The binder covers a surface made largely of beta strands on a PepSY domain-containing protein from Bdellovibrionota. Glutamates crowd this surface, alongside several lysines, a little nonpolar area and the edge of a loop.

Target sequence: MKKVIIGSLLFASSLALAAKSADMASKFVPNSKVVHETSKEVKMQTDHGSLIDIEFGMDGAFNEASGTNVDKDVFNPPDKMLTLKDAVAAAKKAGKNPVGKWSLEKGTLTGWAYEFQGFENGKEMEYVIDAKSGELKKAKKD

The binder is a 113-residue nanobody, numbered sequentially rather than by an antibody scheme, with binding loops CDR1, CDR2 and CDR3.

Starting sequence: DVQLQASGGGSVQAGGSLRLSCVASQNLSSNWRMGWYRQVPGSQRERVALISILGTSYAGSVEGRFTISRDNAKNSIYLQMNNLKPEDSAVYYCRARKSPDYWGQGTQVTVSS

This is the structural model for those sequences.
Amino acid sequence: MKKVIIGSLLFASSLALAAKSADMASKFVPNSKVVHETSKEVKMQTDHGSLIDIEFGMDGAFNEASGTNVDKDVFNPPDKMLTLKDAVAAAKKAGKNPVGKWSLEKGTLTGWAYEFQGFENGKEMEYVIDAKSGELKKAKKD
Amino acid sequence: DVQLQASGGGSVQAGGSLRLSCVASQNLSSNWRMGWYRQVPGSQRERVALISILGTSYAGSVEGRFTISRDNAKNSIYLQMNNLKPEDSAVYYCRARKSPDYWGQGTQVTVSS
Repeated sequence: MKKVIIGSLLFASSLALAAKSADMASKFVPNSKVVHETSKEVKMQTDHGSLIDIEFGMDGAFNEASGTNVDKDVFNPPDKMLTLKDAVAAAKKAGKNPVGKWSLEKGTLTGWAYEFQGFENGKEMEYVIDAKSGELKKAKKD
Repeated sequence: DVQLQASGGGSVQAGGSLRLSCVASQNLSSNWRMGWYRQVPGSQRERVALISILGTSYAGSVEGRFTISRDNAKNSIYLQMNNLKPEDSAVYYCRARKSPDYWGQGTQVTVSS
């Protein structure tokens, strides 16, 4: 009895958090649909067929997003962070040309930042753009 | 086509320490976003720690007690877990976060009170 009740409560709590997470994710990614949702992770399928993966923490707060098509993906993060479009524009203003994959996360070295892939002189590059200021924090090979 | 093998789990008394290892089947550049997740039966996996070009990040419940690290020469990441508590008992998984994402097999951590 108690084991079943505990399982039911955990399942019901997970469903409520998943619905909240999915609602938040739908605001972050316009013109998309939810194709997978849990309390911790929501996958959004864009109108151009790519997936944007959004991860949430224990309190339901936004932790991270990533996608595969920096040219066509649309992402509007919370908390006064730059949109994906504006972060890409900031990278281009710094002379860097993002391609393909992107992510947005917080780290101890940078705070909130976008990571972009790029190519320079035949070498794969990683670009780090501050998610609030648009400052180029790193341009690192490989 | 990347395989991850997590190991180092076991049983320990509360207050003890364990070190988890995750070995990749091929070279991972320093730009890969790597992490440790844990799951208690009946719950969703939760992120415990992440290491990337942005540095590290930790779940609040483990901050100050757990340390993620990377050794690129060994294609490995580690999770040093200190001052373990019974609520840290879970199956721990490593994840290489790229498209597609790759997950390791779990390693069980059991902390006795």

All structures here are computed, and every outcome comes from scoring their interfaces rather than from measurement. Each variant is made from the running best, initially the starting design, and compared with it.

## Variant 1

Binder R33 in CDR1 forms salt bridges with target E64 and E105, while R95 in CDR3 pairs with target E55. What does R33->K + R95->N do?

Prediction: Computed binding goes down sharply, and the starting design stays. No reliable pose emerges. Lysine keeps the charge but lacks arginine's broad hydrogen-bonding tip, and asparagine is short and neutral, so either could weaken pairing with the glutamates.

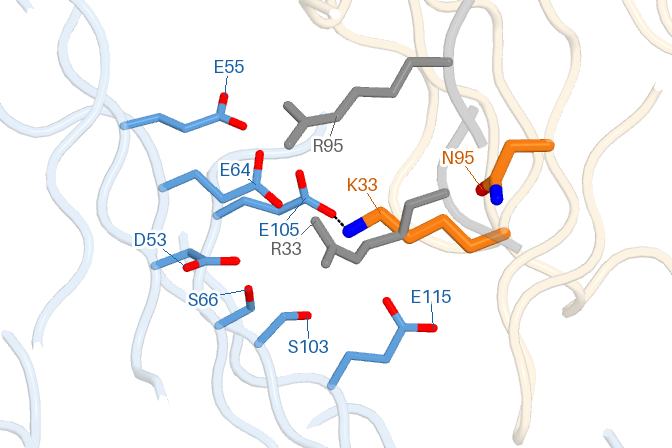
R33->K + R95->N near target E55, E64 and E105, with old side chains gray, new ones orange and target residues blue. In every panel, a dashed line is a polar contact in that particular model; the text follows the consensus of the predictions, so the two can differ.

## Variant 2

Binder N31 rests against target E126 and D142, and S99 in CDR3 grazes target T68 and K101. How does N31->T + S99->G fare?

Prediction: It is superior by the score and becomes the running best. T31 keeps those neighbours and hydrogen-bonds to D142, while G99 only brushes K101. Binder R33 and K98 gain salt bridges to target E115 and E124, respectively. The added polar contacts may explain the gain, though neither replacement is isolated.

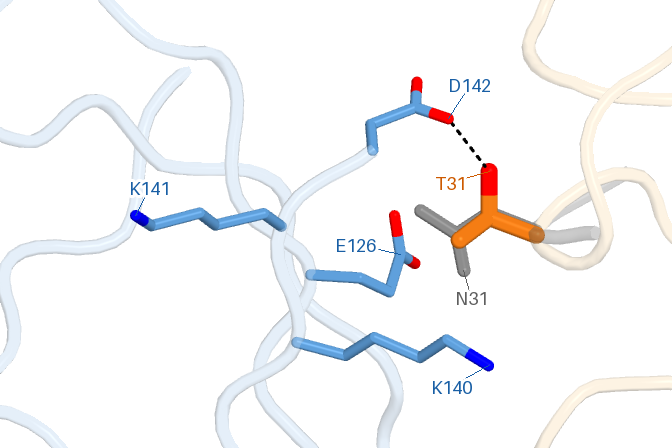
N31->T beside target E126 and D142.

## Variant 3

Binder R33 now pairs with target E64, E105 and E115, while S57 in CDR2 just reaches target K106. What follows from R33->H + S57->Q?

Prediction: This variant is far inferior by the score and is dropped. H33 hydrogen-bonds to E105 and E115, and Q57 to the K106 backbone, but position 33 loses its salt bridges. Histidine, shorter and mostly neutral, probably suits this acidic patch poorly.

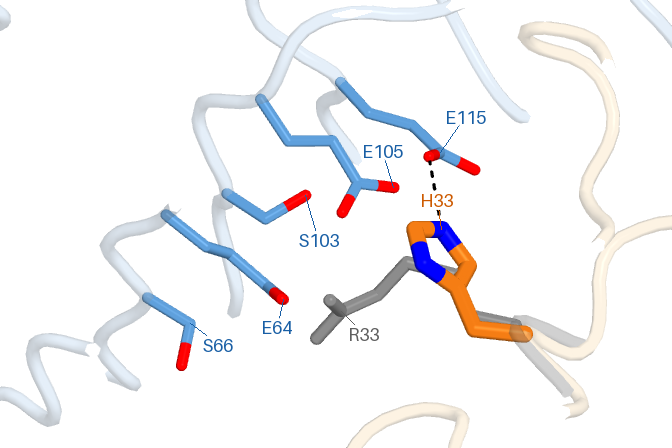
R33->H among target E64, E105 and E115.

## Variant 4

Binder S52 in CDR2 hydrogen-bonds to target E105, a salt-bridge partner of binder R33. What happens with R33->K + S52->A?

Prediction: Computed binding goes far down, leaving the running best unchanged. The binder cannot be placed with confidence. Alanine lacks serine's hydroxyl, and lysine at 33 again accompanies a large loss, suggesting that charge alone may not suffice there.

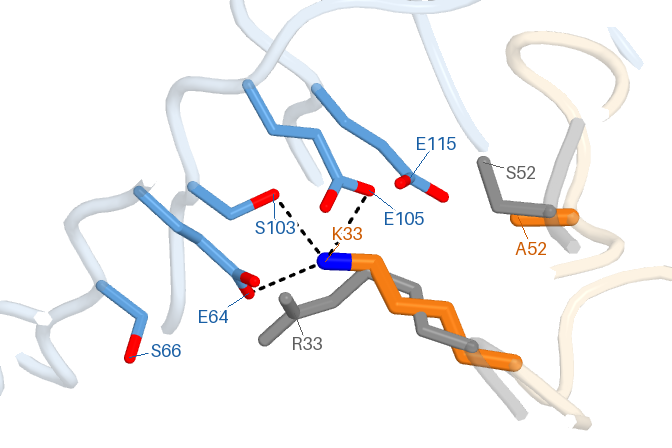
R33->K + S52->A near target E64, E105 and E115.

## Variant 5

Binder T56 hydrogen-bonds to target T108 through backbone and side chain, and binder S57 skims target K106. How does T56->P + S57->G compare?

Prediction: It is inferior by the score and is set aside. P56 keeps the backbone bonds but loses the side-chain bond, and G57 scarcely meets T108. Binder L54 also loses its backbone bonds to target T108 and L109, perhaps because proline and glycine reshape CDR2.

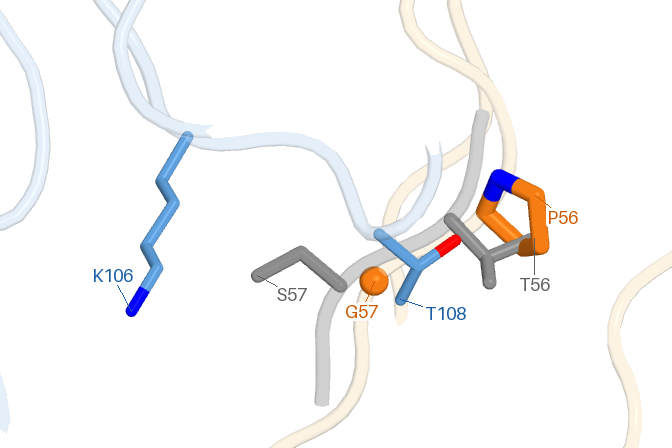
T56->P + S57->G beside target K106 and T108.

## Variant 6

Binder I53 lies against target E126, V128 and K138. Its neighbour L54 contacts target E105, T110, A113, E115 and V128, and pairs with the backbone of T108 and L109. What does I53->L + L54->V bring?

Prediction: Computed binding goes up, and both replacements carry forward. L53 sits against target E126, V128 and K140. V54 gives up A113 and V128 but meets target G107 and extends the backbone pairing to T110. A shorter, beta-branched side chain may let CDR2 settle closer, though L53 could also contribute.

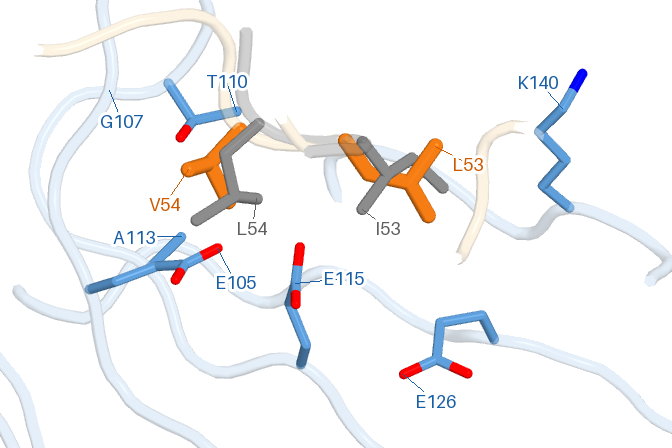
I53->L + L54->V near target G107, T110, E126 and K140.

## Variant 7

Binder S29 and G99 make only glancing contact with target D142 and K101, respectively. What is the effect of S29->G + G99->L?

Prediction: By the score it is inferior, so neither replacement stays. G29 has no lasting contact, while L99 leans on K101 and binder R97 gains a salt bridge to target D53. These contacts do not explain the decline.

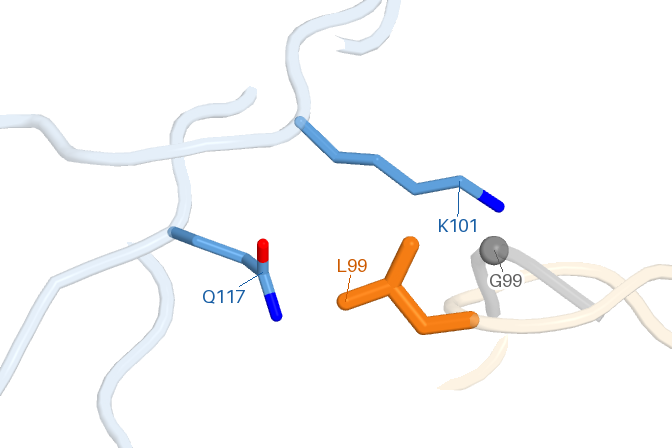
G99->L beside target K101 and Q117.

## Variant 8

Binder S52 hydrogen-bonds to target E105, and R97 in CDR3 forms salt bridges with target E55 and E64. Where does S52->F + R97->L lead?

Prediction: Computed binding goes down steeply, and the variant is discarded. Without a dependable pose, the reasons are conjecture: phenylalanine may crowd a small polar site, and leucine cannot offset the glutamates' charge.

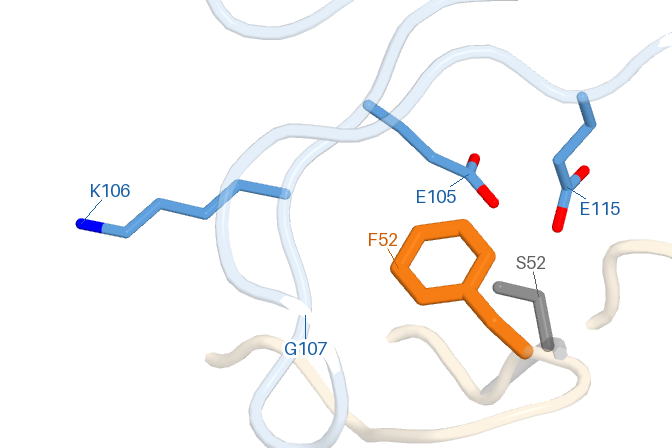
S52->F laid onto the earlier design's pose, near target E105 and E115.

## Variant 9

Binder L53 touches target E126, V128 and K140, while binder V54 pairs with the target backbone from T108 to T110. How does L53->F + V54->L perform?

Prediction: It is much inferior by the score, and the running best stands. F53 adds contact with target E115 and K138, but L54 loses the backbone bonding to T110. Extra bulk may hold CDR2 away from the target's loop, although the replacements cannot be judged separately.

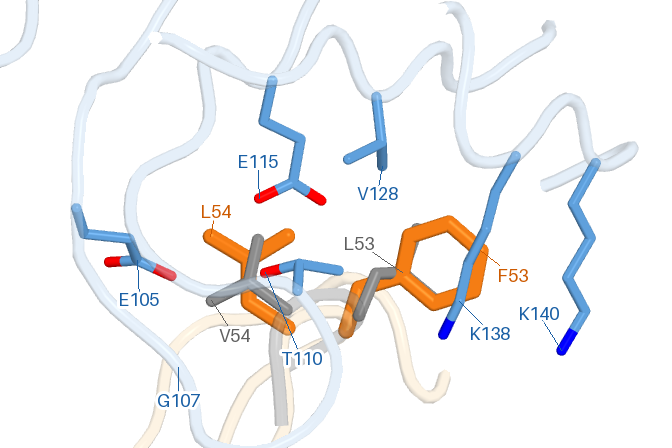
L53->F + V54->L near target T110, E115, V128 and K138.

## Variant 10

Binder R33 pairs with target E64 and E105, and binder V54 nestles against target E105, G107, T110 and E115. What comes of R33->G + V54->T?

Prediction: Computed binding goes down a long way, so the pair is not kept. G33 makes no stable contact, and binder R97 loses its salt bridge to target E55. T54 retains the backbone pairing and hydrogen-bonds to E105, making the missing arginine the likelier cause.

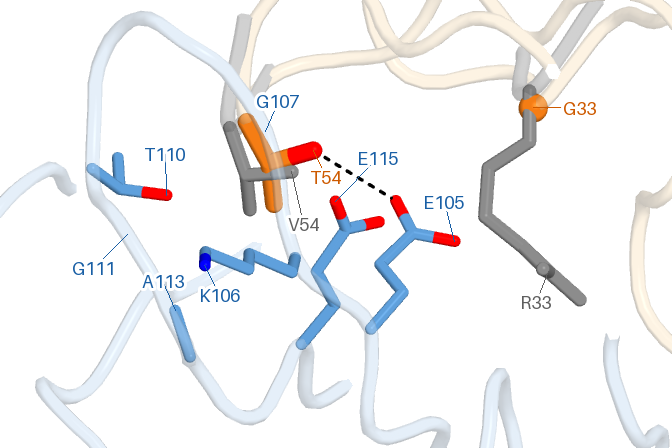
R33->G + V54->T near target E105, T110 and E115.

## Variant 11

Binder S52 offers its hydroxyl to target E105, and binder L53 covers target V128 beside E126 and K140. What does S52->T + L53->R change?

Prediction: The result is far inferior by the score and is dropped. The modelled complex is too uncertain to assign contacts. Threonine's extra methyl may crowd position 52, or arginine may sit badly near the target's valine and lysines.

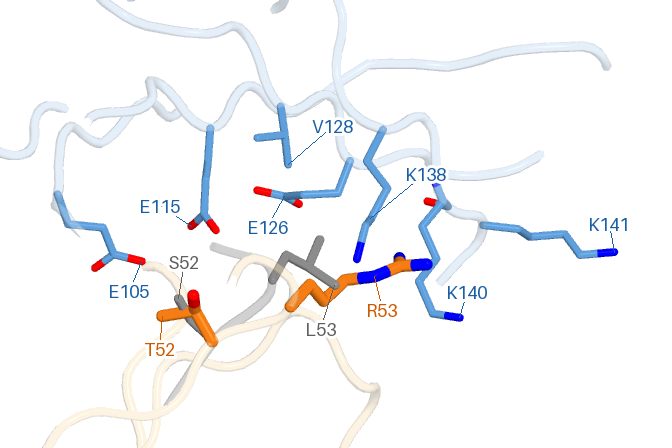
S52->T + L53->R laid onto the earlier design's pose, near target E105, V128 and K140.

## Variant 12

Binder S30 in CDR1 lightly touches target K140, as binder S57 does target K106. How does S30->D + S57->N turn out?

Prediction: Superior by the score, it becomes the running best. D30 forms a salt bridge with K140, N57 hydrogen-bonds to the K106 backbone, and binder R33 pairs again with target E115. Turning marginal contacts into specific polar ones probably helps, though each replacement's share is unknown.

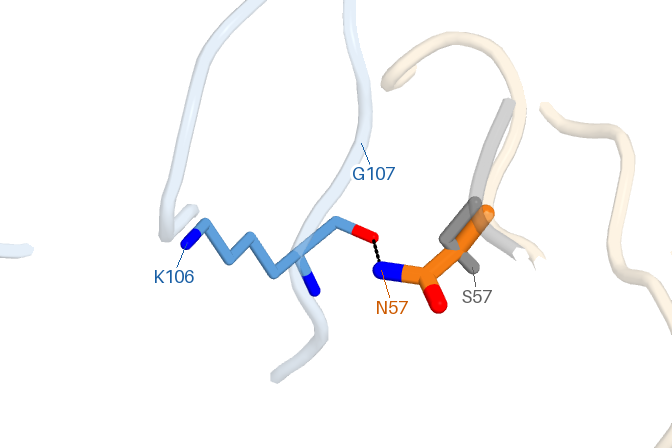
S57->N beside target K106 and G107.

## Variant 13

Binder T31 contacts target E126 and hydrogen-bonds to target D142, while binder G99 brushes target K101. What results from T31->D + G99->A?

Prediction: Computed binding goes down, and the running best holds. D31 loses the hydrogen bond and puts negative charge near E126 and D142, whereas A99 still only grazes K101. Repulsion is the likely explanation.

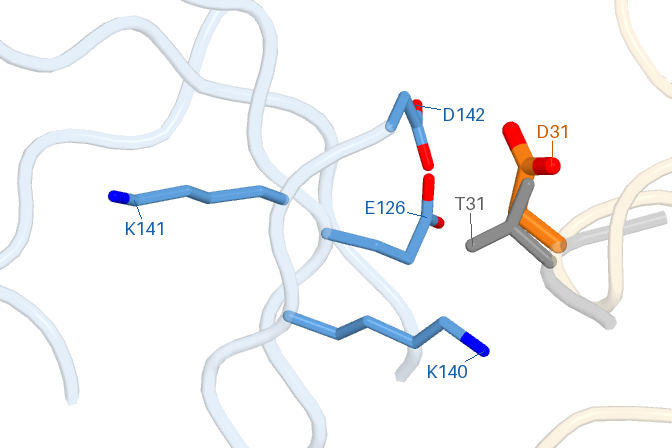
T31->D near target E126, K140 and D142.

## Variant 14

Binder V54 lies against target E105, G107, T110 and E115, and P100 in CDR3 hardly reaches target K101. What does V54->T + P100->G do?

Prediction: Computed binding goes up, and both replacements are kept. T54 stays against E105 and E115 and preserves backbone pairing from target T108 to T110, while G100 has no persistent contact. The contacts offer no clear explanation. Threonine may suit these polar neighbours while keeping valine's shape, or glycine may relax CDR3. The result also supports blaming R33->G in variant 10.

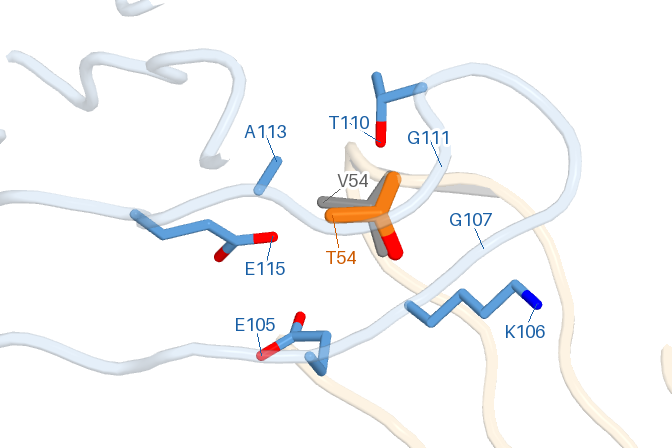
V54->T near target E105, T110 and E115.

## Variant 15

Binder R33 forms salt bridges with target E64 and E105, as binder R97 does with target E55 and E64. How does R33->N + R97->T fare?

Prediction: It is inferior by the score, by a wide margin, and is discarded. No trustworthy arrangement of the complex appears. Short neutral side chains presumably cannot reach and balance the clustered glutamates.

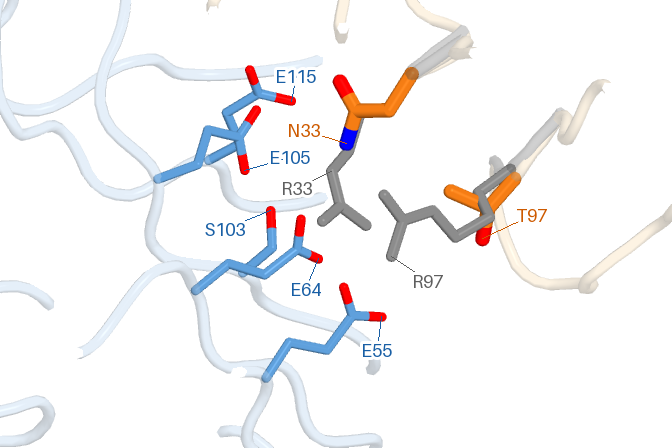
R33->N + R97->T laid onto the earlier design's pose, near target E55, E64 and E105.

## What this target wants

The best design overall is variant 14, far superior to the start by the score and with a confidently predicted interface. It carries S30->D + N31->T + I53->L + L54->T + S57->N + S99->G + P100->G.

Final sequence: DVQLQASGGGSVQAGGSLRLSCVASQNLSDTWRMGWYRQVPGSQRERVALISLTGTNYAGSVEGRFTISRDNAKNSIYLQMNNLKPEDSAVYYCRARKGGDYWGQGTQVTVSS

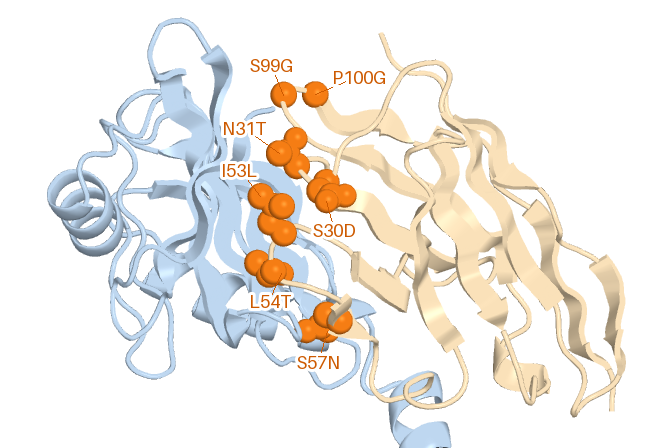
The whole final complex, with the target pale blue, the binder pale orange and side chains that differ from the start as orange spheres.

The predictions favor arginines at binder positions 33, 95 and 97, facing target E55, E64 and E105, and a small serine at 52, hydrogen-bonding to target E105 and E115. Every variant altering any of these fares far worse, although replacements always come in pairs, so individual roles are inferred.

In CDR2, they favor leucine at 53 over target V128, a compact threonine or valine at 54, and threonine at 56, preserving backbone pairing along target T108 to T110. Around the rim, they favor binder D30 facing target K140, binder T31 bonding to target D142, binder N57 reaching the target K106 backbone, and glycines at binder 99 and 100.

They disfavor replacing the central arginines, even with lysine at 33, as well as added bulk at binder 52 to 54, a proline and glycine pair at 56 and 57, and negative charge at 31.